# Shaping a nanobody against a Gfo/Idh/MocA-like oxidoreductase domain

The target is a Gfo/Idh/MocA-like oxidoreductase N-terminal domain-containing protein.

Target sequence: MKKMKEITVAIIGCGRIAQRHAQHINNTEGLNLVAVCDIDENKAKELGAEYSVPHIKNAGDLFKIEDIDVVAICTPNGHHAEHSISALKAGKHVLCEKPMAISVHDCGEMIKTAEKYNKRLFVIKQNRFNPPVAAVKKAIEEIN

Starting nanobody, numbered sequentially rather than by an antibody scheme: EVQLVESGGGLVQAGGSLRLSCVASGITIGKSSLAWYRQPPGNERDWVATINEGYTLYADSVKGRFTVSRDNAKNTLYLQMNSLEPEDTATYYCWDFTIHIWGQGTLVTVSS

Every structure and outcome here comes from a computational prediction, not from a laboratory measurement.

## CDR3 and CDR2 on either side of target P54

If we introduce H100D into the binder's CDR3, should we expect the design to improve? No, expect no meaningful change. H100 rests against target A49, whereas the aspartate forms a salt bridge with K45 on the same target helix. Elsewhere, binder S33, Y37 and E44 pick up contacts, while binder Y55 lets go of target N32 and binder L57 of target D67. These gains and losses may cancel, and the starting design remains the running best.

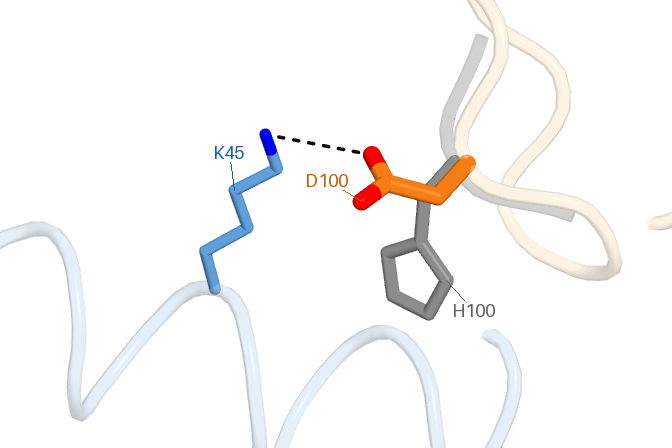
H100D near target K45, with the old binder laid onto the new pose, the old side chain in gray, the new one in orange and the target in blue. Dashes in these pictures mark polar contacts in a single prediction; the text goes by what most predictions agree on, which may be fewer bonds.

Judge the L57M variant: does predicted binding to the target drop? No, it climbs. In CDR2, L57 lies against target V34, I65 and D67. Methionine keeps those partners and also reaches target P54, so its longer, more flexible chain may fit this largely nonpolar patch better. Binder framework residue Y37 also gains packing and hydrogen bonds with target H55, although binder Y55 loses touch with target N32. L57M is carried forward.

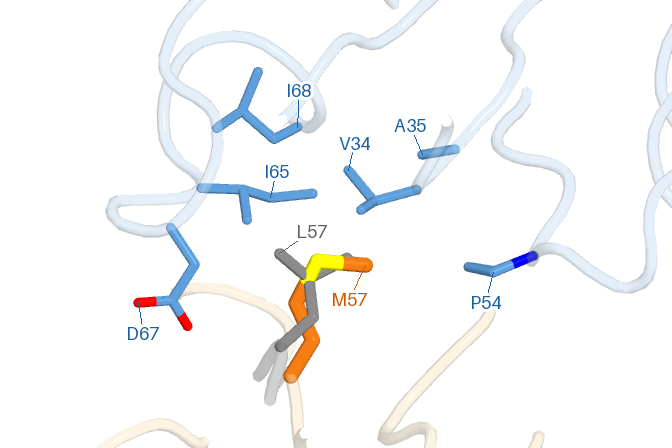
L57M among target V34, P54, I65 and D67.

What do Y55L in CDR2 and F97Y in CDR3 do to the binder's modelled affinity? Nothing meaningful; it holds steady. L55 sits against target V34 just as the tyrosine does. Y97 keeps the phenylalanine's contacts with target S52, V53 and P54 and adds a hydrogen bond to the V53 backbone. That bond may only repay the cost of taking a hydroxyl out of water, or the substitutions may offset each other. Neither is kept.

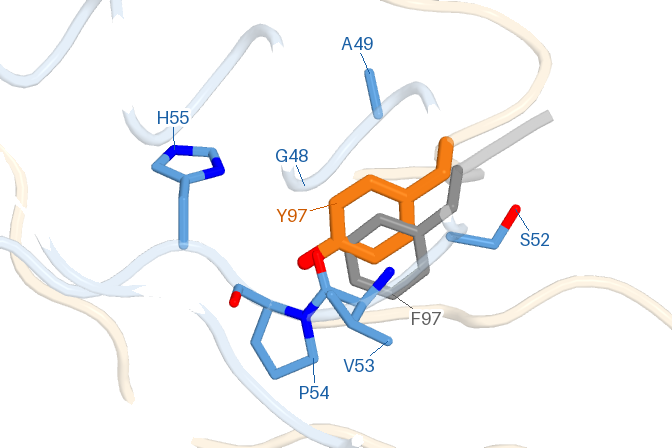
F97Y beside target S52, V53 and P54.

Could F97L cost the binder some of its grip on the target? No, the predicted grip tightens. Leucine covers the same stretch of target loop as phenylalanine, S52 through P54, and binder E44 now leans on target K57. A smaller hydrophobic side chain may let the surfaces settle together more comfortably, though the unchanged partners leave the reason uncertain. F97L joins L57M in the running best.

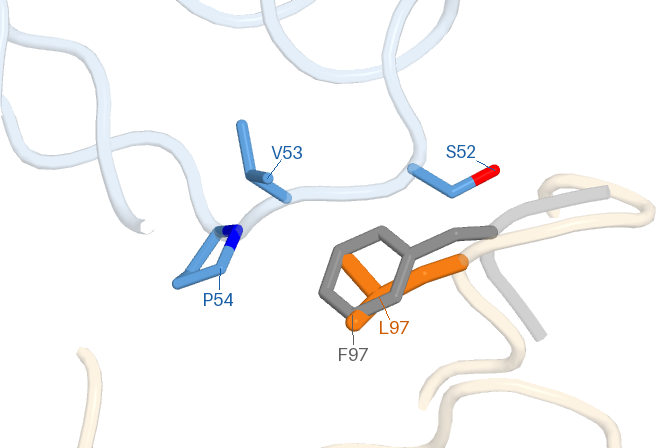
F97L against target S52, V53 and P54.

## The binder loops facing target V34 and S52

Should we expect the binder to improve with Y55W? No, expect about the same binding. Tryptophan meets target V34 as tyrosine does, and its larger ring finds no additional partner. This CDR2 position appears to tolerate the bulk without profiting from it, so the running best keeps Y55.

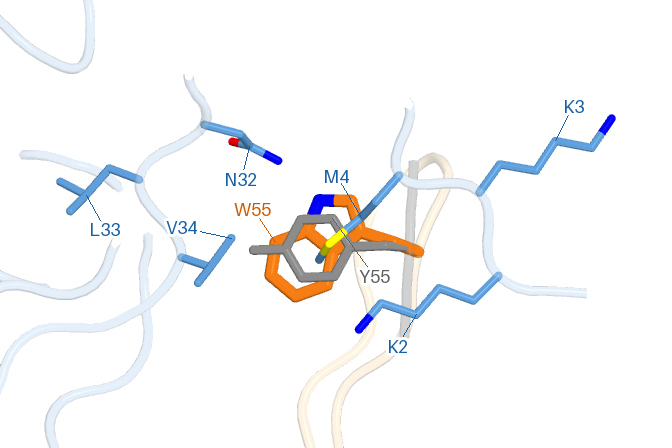
Y55W near target N32, L33 and V34, with K2 through M4 also drawn.

Take the Y55K variant: does computed binding drop? Yes, it drops. Lysine forms a salt bridge with target E6 but gives up the tyrosine's contact with target V34. A charge pair that competes with water is probably a poor exchange for covering a hydrophobic side chain, which tryptophan still does in the previous round. The substitution is set aside.

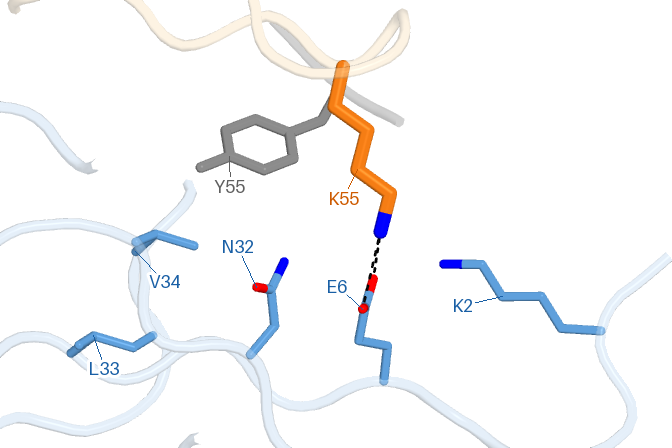
Y55K with target E6, N32 and V34.

What does S33V in CDR1 do to the binder's predicted affinity? It lowers it. Serine only grazes target S52, while valine presses against it. The branched, nonpolar side chain may crowd a polar spot to which it can offer no hydrogen bond, so closer contact need not be better contact. The binder keeps S33.

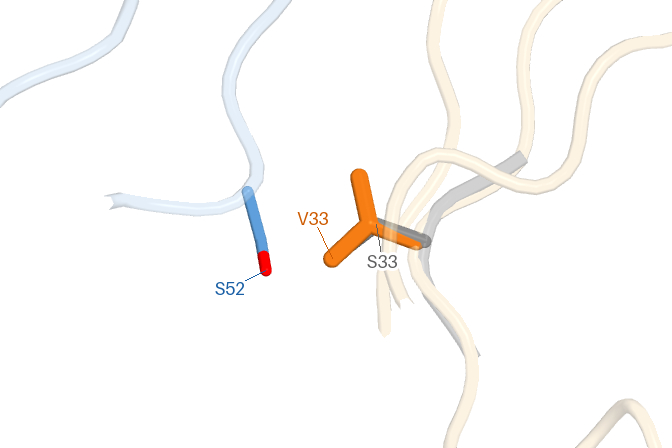
S33V next to target S52.

Could T50I and Y55T, both in CDR2, cost the binder some of its grip? Yes, the modelled grip loosens sharply. In the running best, T50 touches target P54 and Y55 covers target V34. The variant cannot be placed reliably on the target, so its contacts are unknown. Isoleucine might crowd the proline, or threonine might be too short to cover the valine, but this round cannot separate them. Both are dropped.

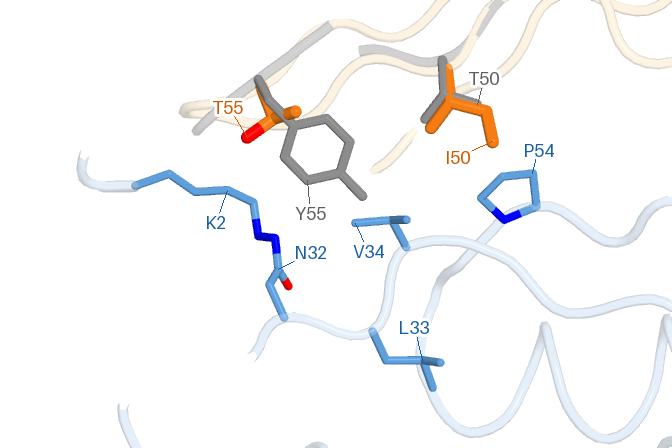
Y55T and T50I laid onto the earlier design's pose, near target N32, V34 and P54.

If we introduce G54L in CDR2 and T98W in CDR3, should we expect an improvement? No, expect a steep decline. Beforehand, G54 has no lasting contact with the target and T98 only brushes target S52. With both enlarged, the prediction settles on no trustworthy arrangement. Added bulk or the loss of glycine's backbone freedom could be responsible, but there are no contacts to show it. The running best is unchanged.

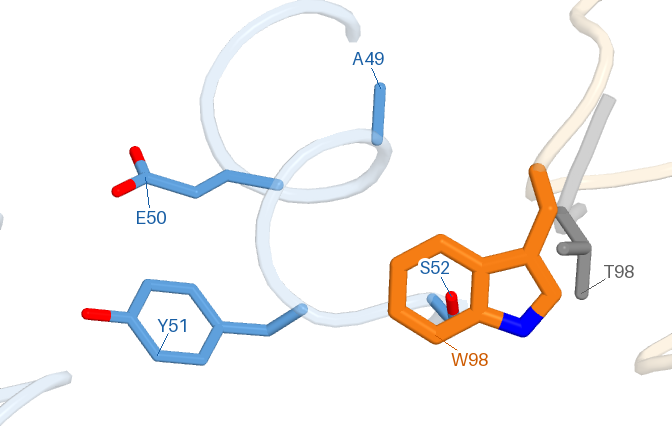
T98W laid onto the earlier design's pose, beside target A49 through S52.

Consider Y55V together with T98F: does predicted binding drop? Yes, it drops a long way. A short, branched side chain replaces the ring that covers target V34, and a ring replaces the threonine at the edge of target S52. No dependable pose emerges to explain the result. The pair echoes Y55T and T98W, but none of these is tested alone, so the blame stays unassigned. Neither substitution is kept.

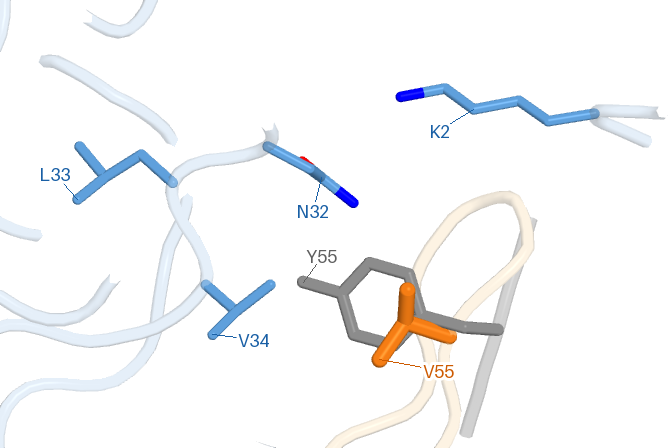
Y55V near target N32, L33 and V34.

What do the CDR2 substitutions T50M and Y58R do to computed affinity? They lower it greatly. M50 still meets target P54, as threonine does. Y58 lightly touches target I65 and D67, while R58 only skims I65. Binder framework residue K63 also loses its salt bridge to target D67, perhaps because the new positive charge or the longer methionine shifts that edge of the interface. The binder retains T50 and Y58.

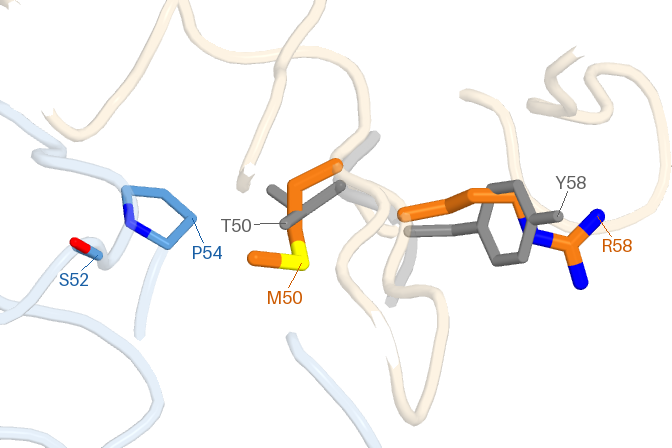
T50M and Y58R, with target S52 and P54.

Could S33R with Y55D weaken the binder's grip? Yes, the expected grip loosens severely. A long, charged side chain replaces the small serine beside target S52, and a carboxylate replaces the ring on target V34. The variant's placement is too uncertain to read contacts from. The results for S33V and Y55K make either change a plausible culprit, and both are discarded.

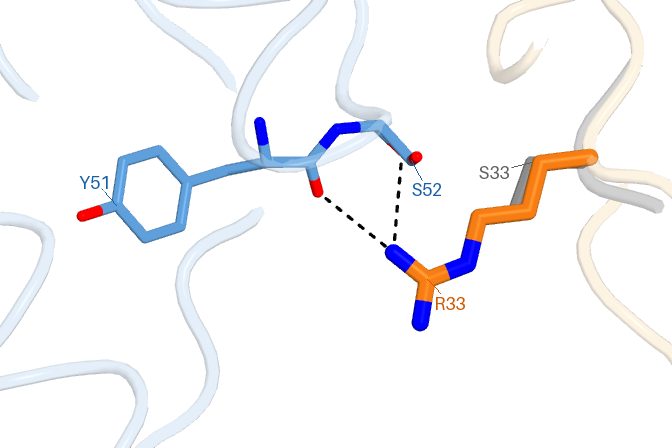
S33R near target Y51 and S52.

## CDR3 along target K45 to H55

If we introduce T98Q, should we expect the binder to improve? No, expect no meaningful change. Glutamine, like threonine, makes only glancing contact with target S52. A longer polar side chain seems to be accommodated here without finding anything new to hold, and T98 stays.

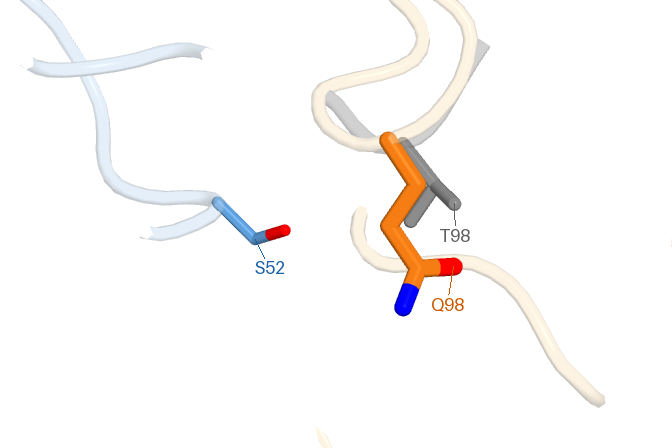
T98Q beside target S52.

Judge the variant carrying W95H and H100D: does modelled binding drop? No, it climbs. W95 lies against target K45 and H55, and H100 touches target A49 and hydrogen bonds to its backbone. Neither replacement holds a steady contact with the target, so the contacts do not explain the gain. Less bulk in CDR3 may ease the fit. H100D alone is neutral in the first round, but on a different background, so W95H cannot take sole credit. Both enter the running best.

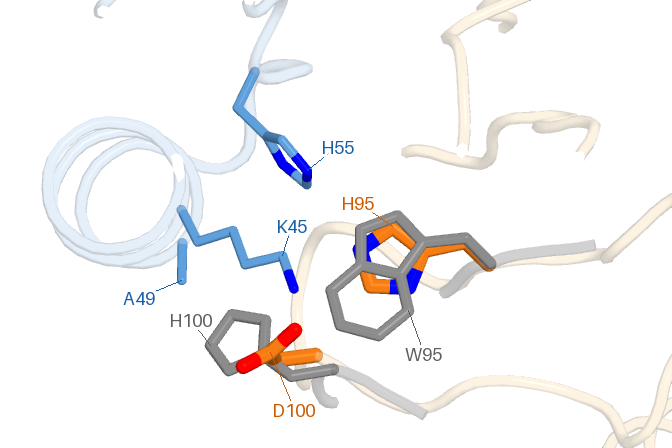
W95H and H100D with target K45, A49 and H55.

## CDR2 around the target strand at N32 to A35

What do G54R and Y55F do to the binder's predicted affinity? They raise it. G54 scarcely reaches target M1, whereas arginine hydrogen bonds to target N32 and to the backbones of target L33 and Y51. F55 preserves the contact with target V34 without the tyrosine's hydroxyl. Binder S33 also gains a hydrogen bond to the target S52 backbone, and binder D100 settles against target K45. Arginine's reach and hydrogen bond donors suit exposed backbone carbonyls, which offers a plausible explanation, though its share cannot be separated from that of Y55F. Both are carried forward.

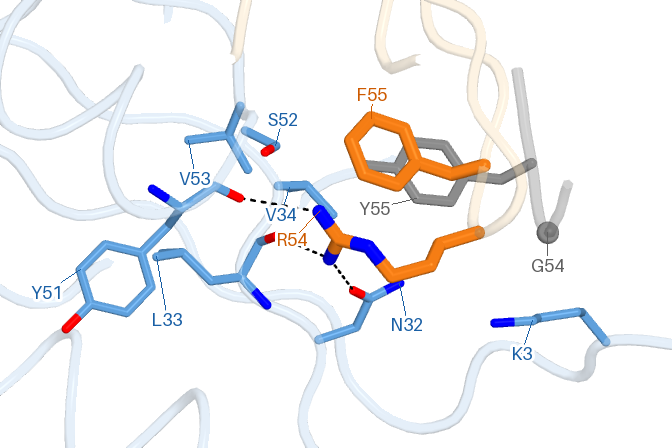
G54R and Y55F among target N32, L33, V34 and Y51.

Could M57W in CDR2 and D100Q in CDR3 cost the binder some of its grip? Yes, the computed grip loosens a great deal. Methionine spans target V34, I65 and D67, but tryptophan retains only V34. Q100 rests on target A49 in place of the aspartate's packing and salt bridge with target K45. Binder S33 loses its hold on target S52, and binder E44 stops packing against target K57 and comes near the like-charged target E41. New contacts from binder R54 to target E6 and binder F55 to target N32 do not compensate. Such widespread changes suggest that the whole binder shifts, through either substitution or both, and neither is kept.

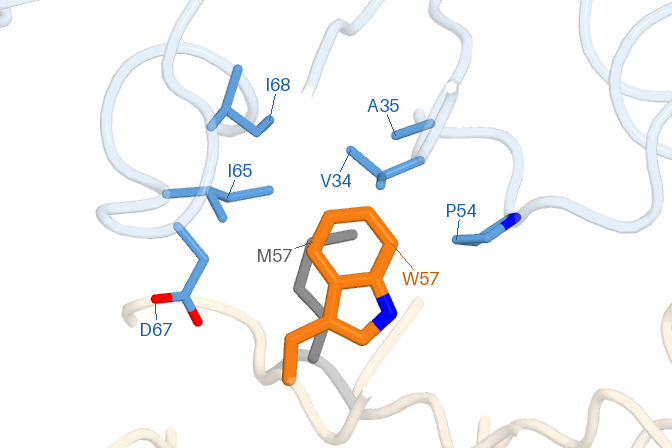
M57W among target V34, P54, I65 and D67.

## The interface as a whole

The best design overall carries G54R, Y55F, L57M, W95H, F97L and H100D. It is predicted to bind far better than the starting nanobody, and its interface is modelled with confidence.

Final sequence: EVQLVESGGGLVQAGGSLRLSCVASGITIGKSSLAWYRQPPGNERDWVATINERFTMYADSVKGRFTVSRDNAKNTLYLQMNSLEPEDTATYYCHDLTIDIWGQGTLVTVSS

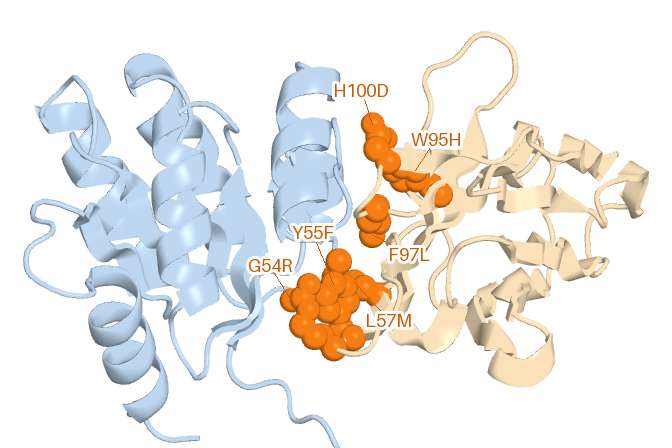
The final complex, with the target in pale blue, the binder in pale orange and the side chains that differ from the start as orange spheres.

What does this target want from a binder? The predictions favor well-fitted hydrophobic cover for target V34, P54 and I65. On the binder, that means a flexible methionine at 57 and leucine rather than phenylalanine at 97, each a gain on its own. Binder position 55 suits a sizeable nonpolar side chain over target V34, with tyrosine, tryptophan and phenylalanine all accommodated, and leucine tolerated alongside F97Y. Binder W47 and T50 complete the cover over target P54.

Around that core, the favored design supplies polar partners. Binder R54 reaches target N32 and nearby backbone, the small hydroxyl side chains of binder S33 and T98 hydrogen bond to target S52, and binder Y37 and W102 hold target H55. Charges are matched at the edges, with binder E44 and D100 facing target K57 and K45, and binder K63 facing target E66 and D67. R54 is favored in company with F55, and D100 with H95, while the framework contacts are seen in the models but never tested by substitution.

The predictions argue against lysine at binder position 55 and valine at 33. With less certainty, because the changes come in pairs, they also advise avoiding short or acidic side chains at 55, arginine at 33 or 58, larger hydrophobic residues at 50, and bulky rings at 57 or 98.